Improving a minibinder against a carboxypeptidase-like protein

The target is a carboxypeptidase-like protein from Hoylesella shahii, possibly a single domain of it, and the starting design is a 68-residue minibinder. All structures and outcomes here come from computation, not from measurements of binding.

Target sequence: MLLAGLFLVIGTALADDRFSGVVTASDTGEPIVGATVKVVGTTLGTVTDLDGKFFIDAPDGAKLEISYVGMTSKTLKAAKQMNIKLEPNSKVLEEVGVMGYGNFIEYGC

Starting design: SELEIIERITIDILIPIPDLIKEIVELIIKENPGLSKKEKLKIIKIGQKLQKEIAAKTIRKLRRARNQ

This is the structural model for those sequences.
């Protein structure tokens, strides 16, 4: 009895089941709408909705890549309920010239 | 079935497009180092608006394919 009940919960949570989460901007705490959530190494993916929420079907052990315009992409293991925070990509906002600017000592090594 | 094919095409085509928008926005900024910070932010915000609009269409199409 206990094993059957646990199997049902585990089967829906771990097998080819839905992973879900919310993507927010780390600097504002606001939900990110339209962020891309992709299963690494595949073409499977989804986008976040108007509340920053996403649902994606993926195998157990899959890694998800979350990306958004102006934010640094993040890759992490799929989990049942994820709270993903993306950081603003300072290179895109401030410092495209810094990449062509010889003052990249802090990054270059 | 036709429904599975349409859903797969929708996923394979519409989901990568927001990634492409991100790549294009980043490429534009990278290839134009003379852009001011204000101009870069405006380009990023335009890309974000497009990404949001495409996401809304993608979610709507995925829901329709699933409800058939």
């Amino acid at each position: 009895m206990l094993l059957a009940g646990l199997f049902l919960v585990i089967g829906t949570a771990l097998a080819d089941d839905r992973f879900s989460g919310v993507v927010t901007a780390s600097d504002t705490g606001e939900p990110i709408v339209g962020a891309t959530v992709k299963v690494v190494g595949t073409t499977l993916g989804t986008v976040t909705d108007l509340d920053g929420k996403f649902f994606i079907d993926a195998p157990d052990g899959a890694k998800l890549e979350i990306s958004y315009v102006g934010m640094t992409s993040k890759t992490l293991k799929a989990a049942k309920q994820m709270n993903i925070k993306l950081e603003p990509n300072s290179k895109v906002l401030e410092e495209v010239g810094v990449m062509g600017y010889g003052n990249f000592i802090e990054y270059g090594c | 079935s036709e429904l599975e094919i349409i859903e797969r095409i929708t996923i394979d085509i519409l989901i990568p497009i927001p990634d492409l928008i991100k790549e294009i926005v980043e490429l534009i900024i990278k290839e134009n180092p003379g852009l001011s910070k204000k101009e870069k932010l405006k380009i990023i915000k335009i890309g974000q608006k497009l990404q949001k609009e495409i996401a809304a269409k993608t979610i709507r199409k995925l829901r329709r394919a699933r409800n058939q």

The binder meets the target with two helices. On helix 1, Ile15 rests against target Gly45 and Thr46, Asp19 forms a salt bridge with target Lys38, and Lys22 lies along target Ser67, Tyr68 and Val69, where a strand runs into a loop. On helix 2, Gln48 and Gln51 pack against that loop and hydrogen-bond to the backbone of target Val69. At one end of the interface, binder Ile29, Leu41 and Ile44 cover a helical patch made of target Val92 and Leu93. At the other, binder Ile59 meets target Val47 and Asp49.

Each mutant is built on the best design so far and compared with it. Substitutions always refer to the binder.

Mutant 1. I59V scores about the same as the starting design and is not kept. The shorter side chain loses target Val47 but still reaches Asp49, which suggests that this particular contact with Val47 adds little.

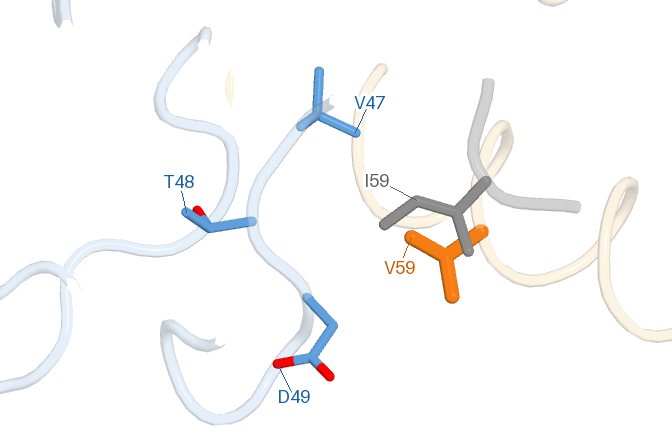
I59V beside target Val47, Thr48 and Asp49, with the old side chain in gray, the new one in orange and target residues in blue. The close-ups each come from a single predicted structure, whose polar contacts are dashed; some don't hold up in repeat predictions, and the text doesn't count them.

Mutant 2. K22E and K61A together are expected to enhance affinity, and both are carried forward. Lys22 lies against target Ser67, Tyr68 and Val69, whereas Glu22 only grazes Val69; position 61 has no lasting contact in either form. Elsewhere, contacts are traded: for example, binder Leu14 picks up target Val47, while binder Asp19 loses its hydrogen bond to target Ser67. Because the substitutions arrive together, neither can take the credit alone.

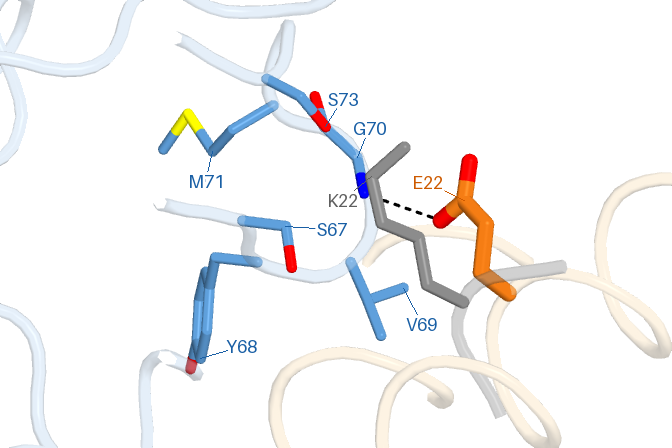
K22E with the target stretch from Ser67 to Met71, and Ser73.

Mutant 3. I15M is predicted to bind worse, so isoleucine stays. Methionine keeps target Gly45 and Thr46 but exchanges Lys38 for Thr36. Despite some added packing elsewhere, binder Gln51 loses its hydrogen bond to the backbone of target Gly34. A compact, branched side chain may suit this strand surface better than a long, flexible one.

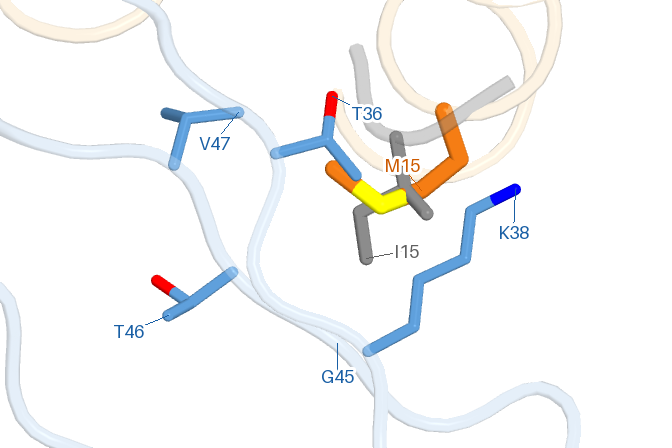
I15M among target Thr36, Lys38, Gly45, Thr46 and Val47.

Mutant 4. For D19W, the predicted effect is strongly negative, and the substitution is dropped. Asp19 pairs with target Lys38, while the tryptophan mutant cannot be placed reliably on the target. The lost charge, the added bulk or both may be responsible.

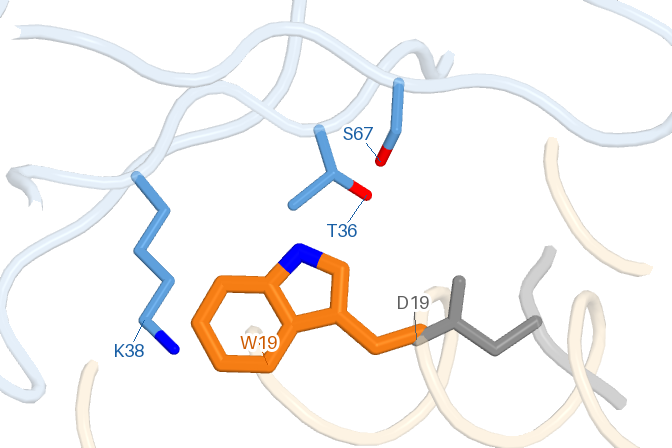
D19W with target Thr36, Lys38 and Ser67.

Mutant 5. P18E comes out ahead in the prediction and joins the best design so far. Proline only brushes the target, but glutamate hydrogen-bonds to target Thr36, Ser67 and the backbone of Tyr68. The binder also shifts: its Thr10 takes over target Gly45 and Thr46 from Ile15, and its Asp19 loses the salt bridge. The gain may reflect the new hydrogen bonds, the removal of a proline from within a helix, or both.

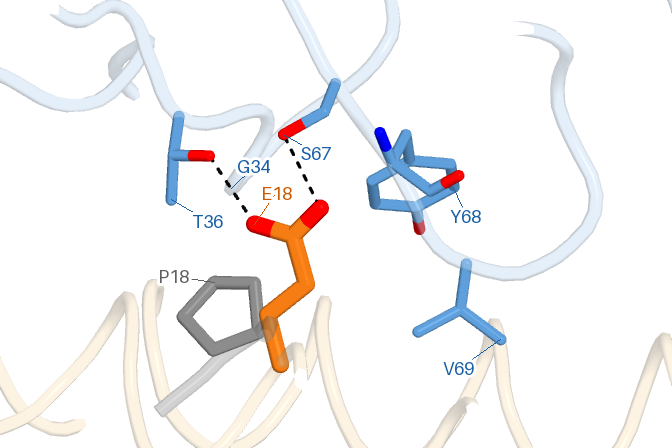
P18E with target Gly34, Thr36, Ser67, Tyr68 and Val69.

Mutant 6. L3E is expected to reduce affinity and is set aside. Leu3 rests against target Asp57, whereas glutamate finds no stable partner. Placing one carboxylate near another plausibly adds repulsion to the loss of packing.

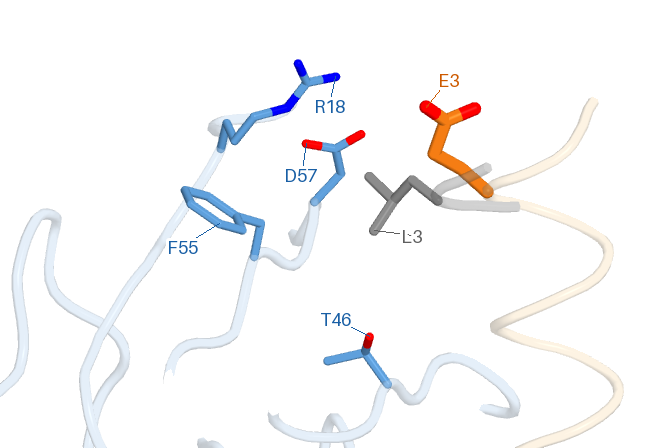
L3E with target Arg18, Thr46, Phe55 and Asp57.

Mutant 7. L41K leaves the prediction essentially unchanged, and leucine is retained. Both side chains lie against target Leu93, although binder Ile44 loses target Val92 in the mutant. The hydrocarbon stem of lysine can apparently stand in for leucine here.

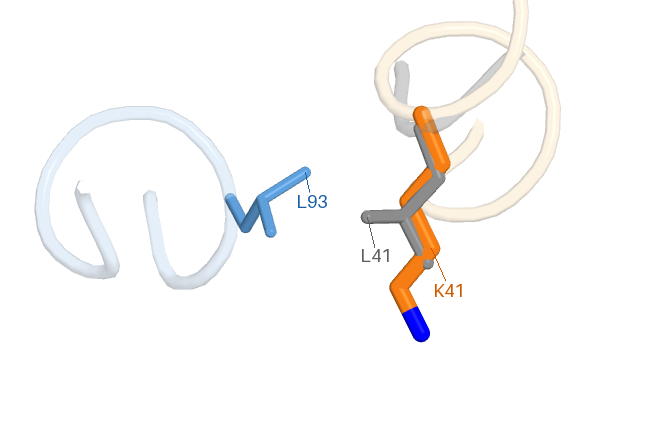
L41K next to target Leu93.

Mutant 8. E26A scores level with the best design so far and is not adopted. Glu26 touches target Val92, and alanine no longer does. That contact seems dispensable, perhaps because a charged side chain gains little from a nonpolar partner.

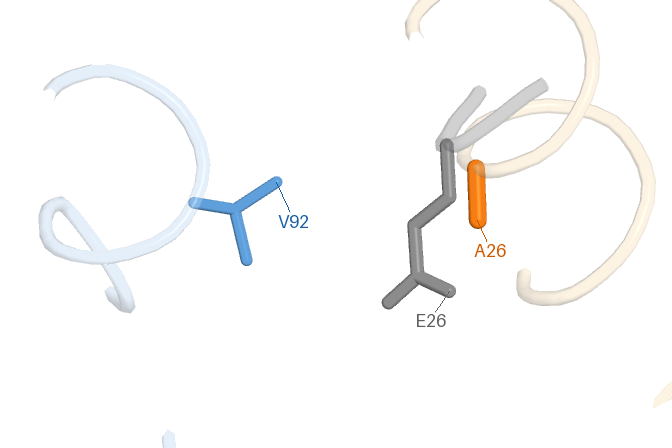
E26A next to target Val92.

Mutant 9. With I29V, the predicted effect is neutral, so Ile29 remains. In the current pose, isoleucine only skims target Val92 and Glu95, while valine settles against Val92. As with the previous mutant, the prediction appears insensitive to packing at this spot.

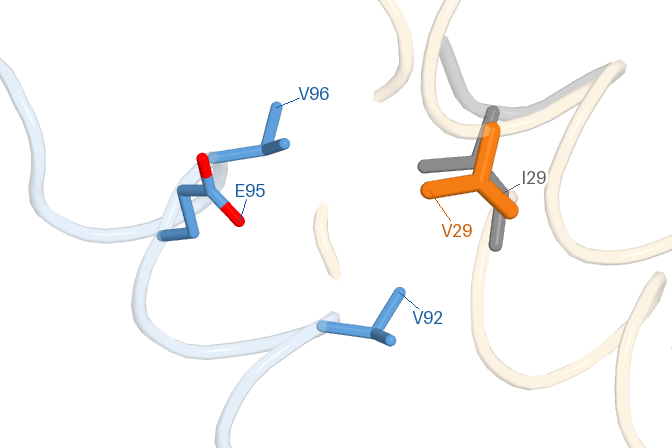
I29V with target Val92, Glu95 and Val96.

Mutant 10. Q48W scores far below the best design so far and is discarded. Gln48 packs against target Tyr68 and Val69 and makes hydrogen bonds involving backbone atoms with both. With tryptophan, no dependable binding arrangement emerges. A large, rigid ring probably cannot reproduce the close polar fit of glutamine.

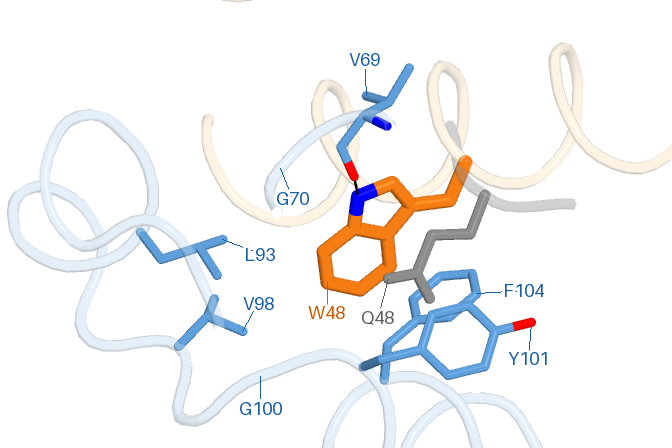
Q48W with target residues including Val69, Gly70, Leu93, Tyr101 and Phe104.

Mutant 11. Q48F is predicted to bind far worse, and glutamine again stays. The model is once more unsure where the binder sits. Phenylalanine is smaller than tryptophan, but its side chain cannot hydrogen-bond to the backbone of target Val69. Together, the two mutants suggest that aromatic bulk is no replacement for a slender amide here.

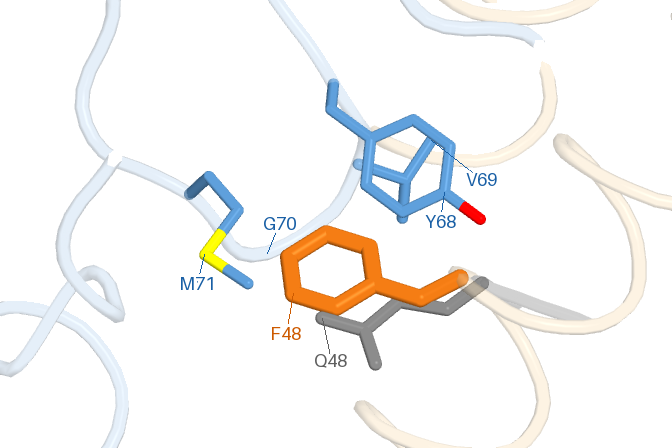
Q48F laid onto the earlier design's pose, with target Tyr68, Val69, Gly70 and Met71.

Mutant 12. P33L makes no appreciable difference to the prediction and is left behind. Position 33 lies in the loop between the binder's helices, and neither proline nor leucine holds a contact with the target.

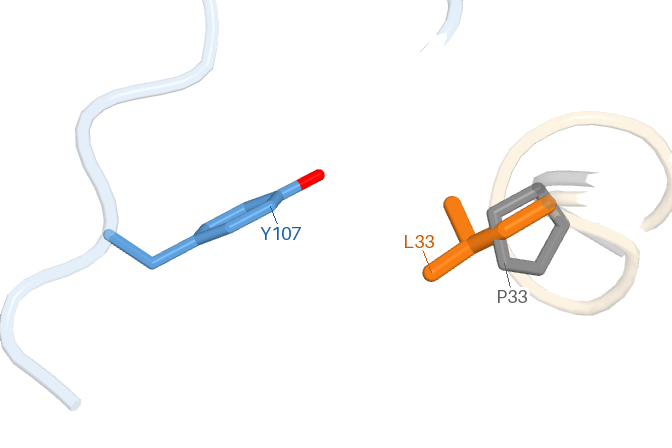
P33L with target Tyr107.

Mutant 13. T10W is expected to enhance affinity greatly, and the mutant becomes the best design so far. Thr10 lies against target Thr36, Gly45 and Thr46, yet tryptophan makes no persistent contact at all. Instead, binder Ile15 returns to target Gly45 and Thr46, and binder Ile11 moves from target Thr43 and Leu44 to Thr46. Binder Glu18 gives up its hydrogen bond to target Thr36. The benefit is probably indirect, with the bulky residue favoring a seating of helix 1 that brings both isoleucines onto the strand.

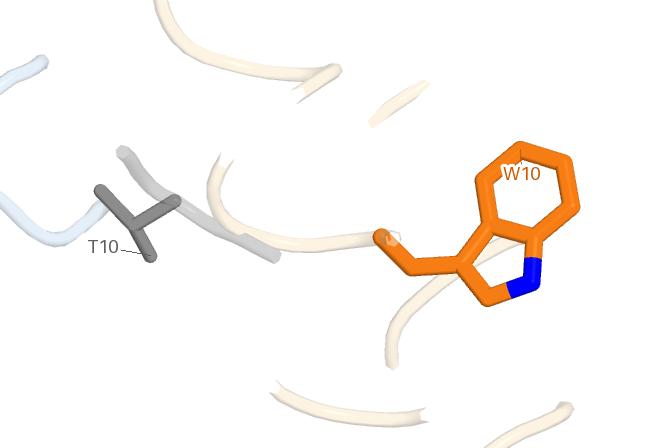
T10W with the old binder laid onto the new pose and no target residue close enough to be drawn.

Mutant 14. P33I comes out behind in the prediction, so proline is kept. Neither residue engages the target, but contacts rearrange elsewhere: binder Glu18 loses target Tyr68 and its hydrogen bond to the Val69 backbone, while binder Gln51 gains a bond to that backbone. Since leucine is tolerated here, losing proline is unlikely to be the cause. Isoleucine branches closer to the main chain and may bend the binder's loop differently.

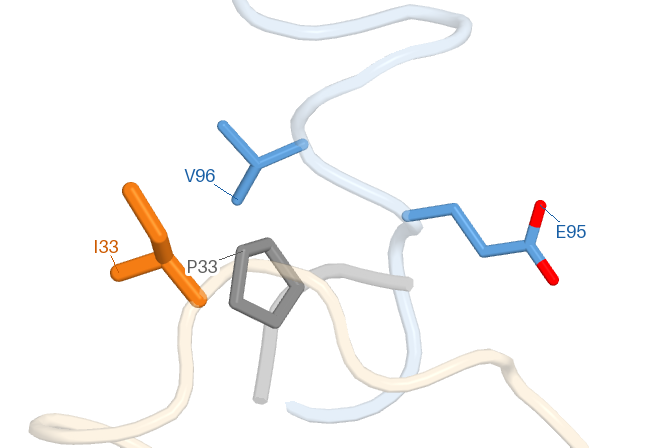
P33I with target Glu95 and Val96.

Mutant 15. E22D is predicted to bind about equally well and is not carried forward. By this stage, Glu22 lies against target Tyr68 and Val69 and hydrogen-bonds to the Tyr68 backbone. Aspartate keeps Val69 and bonds to the backbone of target Gly70 instead. The target loop seems to offer a partner for either length of acidic side chain.

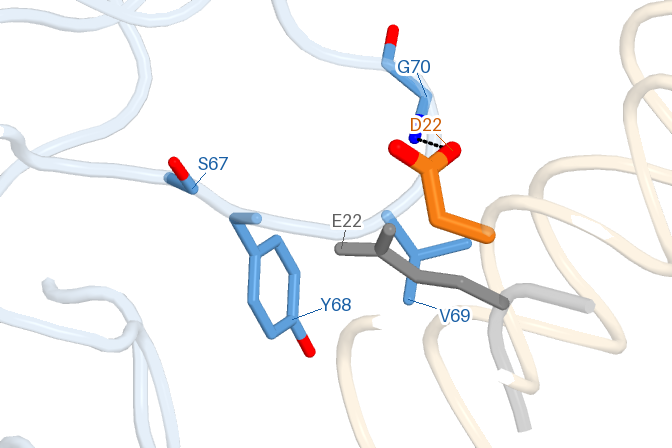
E22D beside target Ser67, Tyr68, Val69 and Gly70.

Mutant 16. The predicted effect of E18I is negative, and glutamate is retained. Glu18 contacts target Thr36, Tyr68 and Val69 and hydrogen-bonds to the Val69 backbone; isoleucine keeps only Thr36. Binder Ile21 also loses target Val69. With both proline and isoleucine faring worse, this position appears to reward a polar group that can reach the target loop.

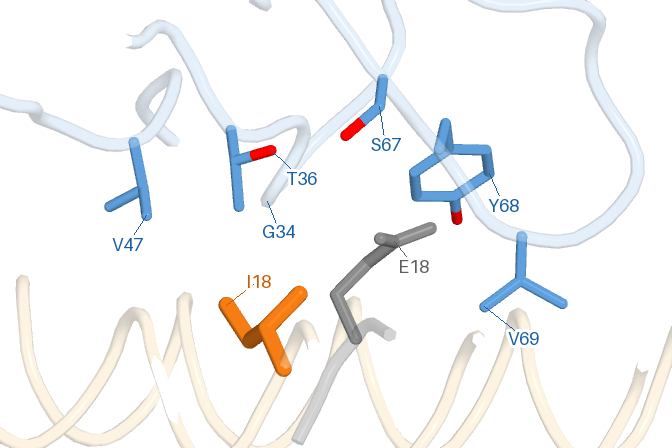
E18I with target Gly34, Thr36, Val47, Ser67, Tyr68 and Val69.

Mutant 17. R8K ties with the best design so far in the prediction, and arginine stays. Arg8 hydrogen-bonds to the backbone of target Gly45, while lysine has no regular partner. Binder Lys40 also loses its bond to the backbone of target Leu93. Such bonds may be worth little when water can replace them.

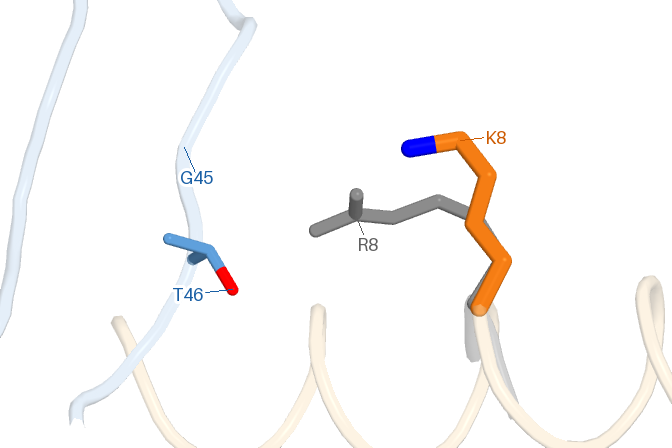
R8K near target Gly45 and Thr46.

Mutant 18. G47P with Q48R is expected to reduce affinity sharply, and neither is kept. Gly47 lightly touches target Val69, next to the hydrogen bonds of binder Gln48, and the double mutant yields no trustworthy pose. Proline may distort helix 2, and arginine may not fit where glutamine does, but this mutant cannot separate the two effects.

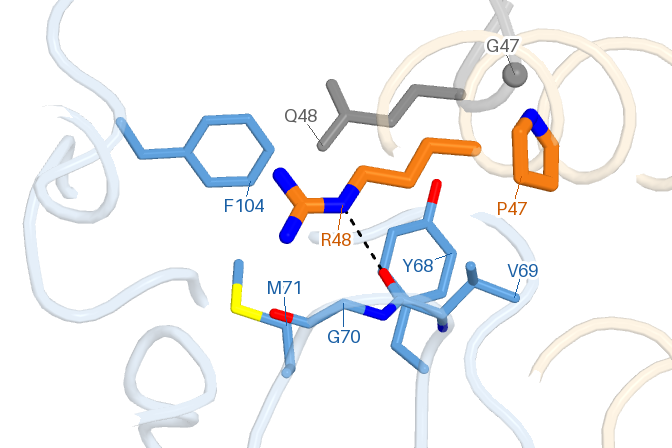
G47P and Q48R with target Tyr68, Val69, Gly70, Met71 and Phe104.

Mutant 19. P16E scores above the best design so far and is adopted. Neither residue makes a lasting contact with the target, so contacts do not explain the result. One possibility is a more regular helix 1, since glutamate supplies the backbone NH that proline lacks.

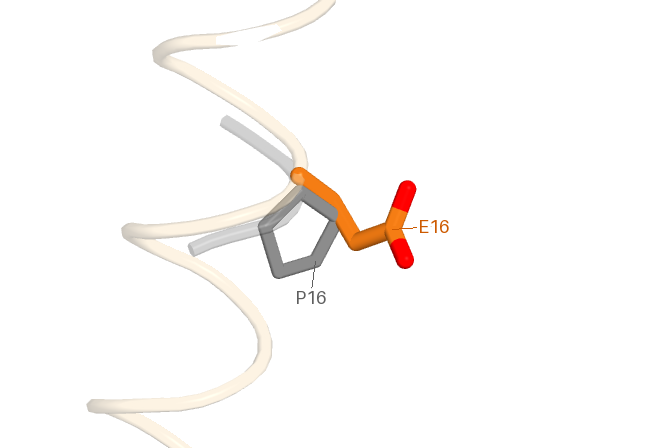
P16E, with no target residue close enough to be drawn.

The best design overall carries T10W, P16E, P18E, K22E and K61A. It is predicted to bind far better than the starting design, and its interface is modelled with confidence.

Final design: SELEIIERIWIDILIEIEDLIEEIVELIIKENPGLSKKEKLKIIKIGQKLQKEIAAKTIRALRRARNQ

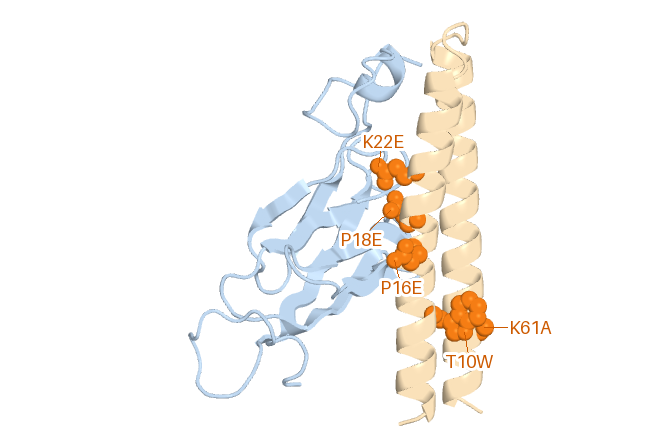
The whole final complex, with the target in pale blue, the binder in pale orange and side chains that differ from the start as orange spheres.

The predictions favor a binder that holds the target loop at Tyr68 and Val69 with polar side chains able to pack against it and hydrogen-bond to its backbone. On the binder, that means glutamine at position 48 and glutamate at 18, with Gln51 alongside and either acidic residue at 22. Against the target strands, they favor branched, nonpolar Ile15 on target Thr36, Gly45 and Thr46, and Asp19 opposite target Lys38. Residues without direct contacts matter too: tryptophan is preferred to threonine at binder position 10, and glutamate to proline at 16.

The changes to avoid most are aromatic residues at binder position 48, tryptophan at 19, and proline at 47 combined with arginine at 48. Methionine at 15, isoleucine at 18 or 33 and glutamate at 3 carry smaller but clear predicted costs. The substitutions tried at positions 8, 26, 29, 41 and 59 make little difference, which suggests that the edges of this interface are more forgiving than its center.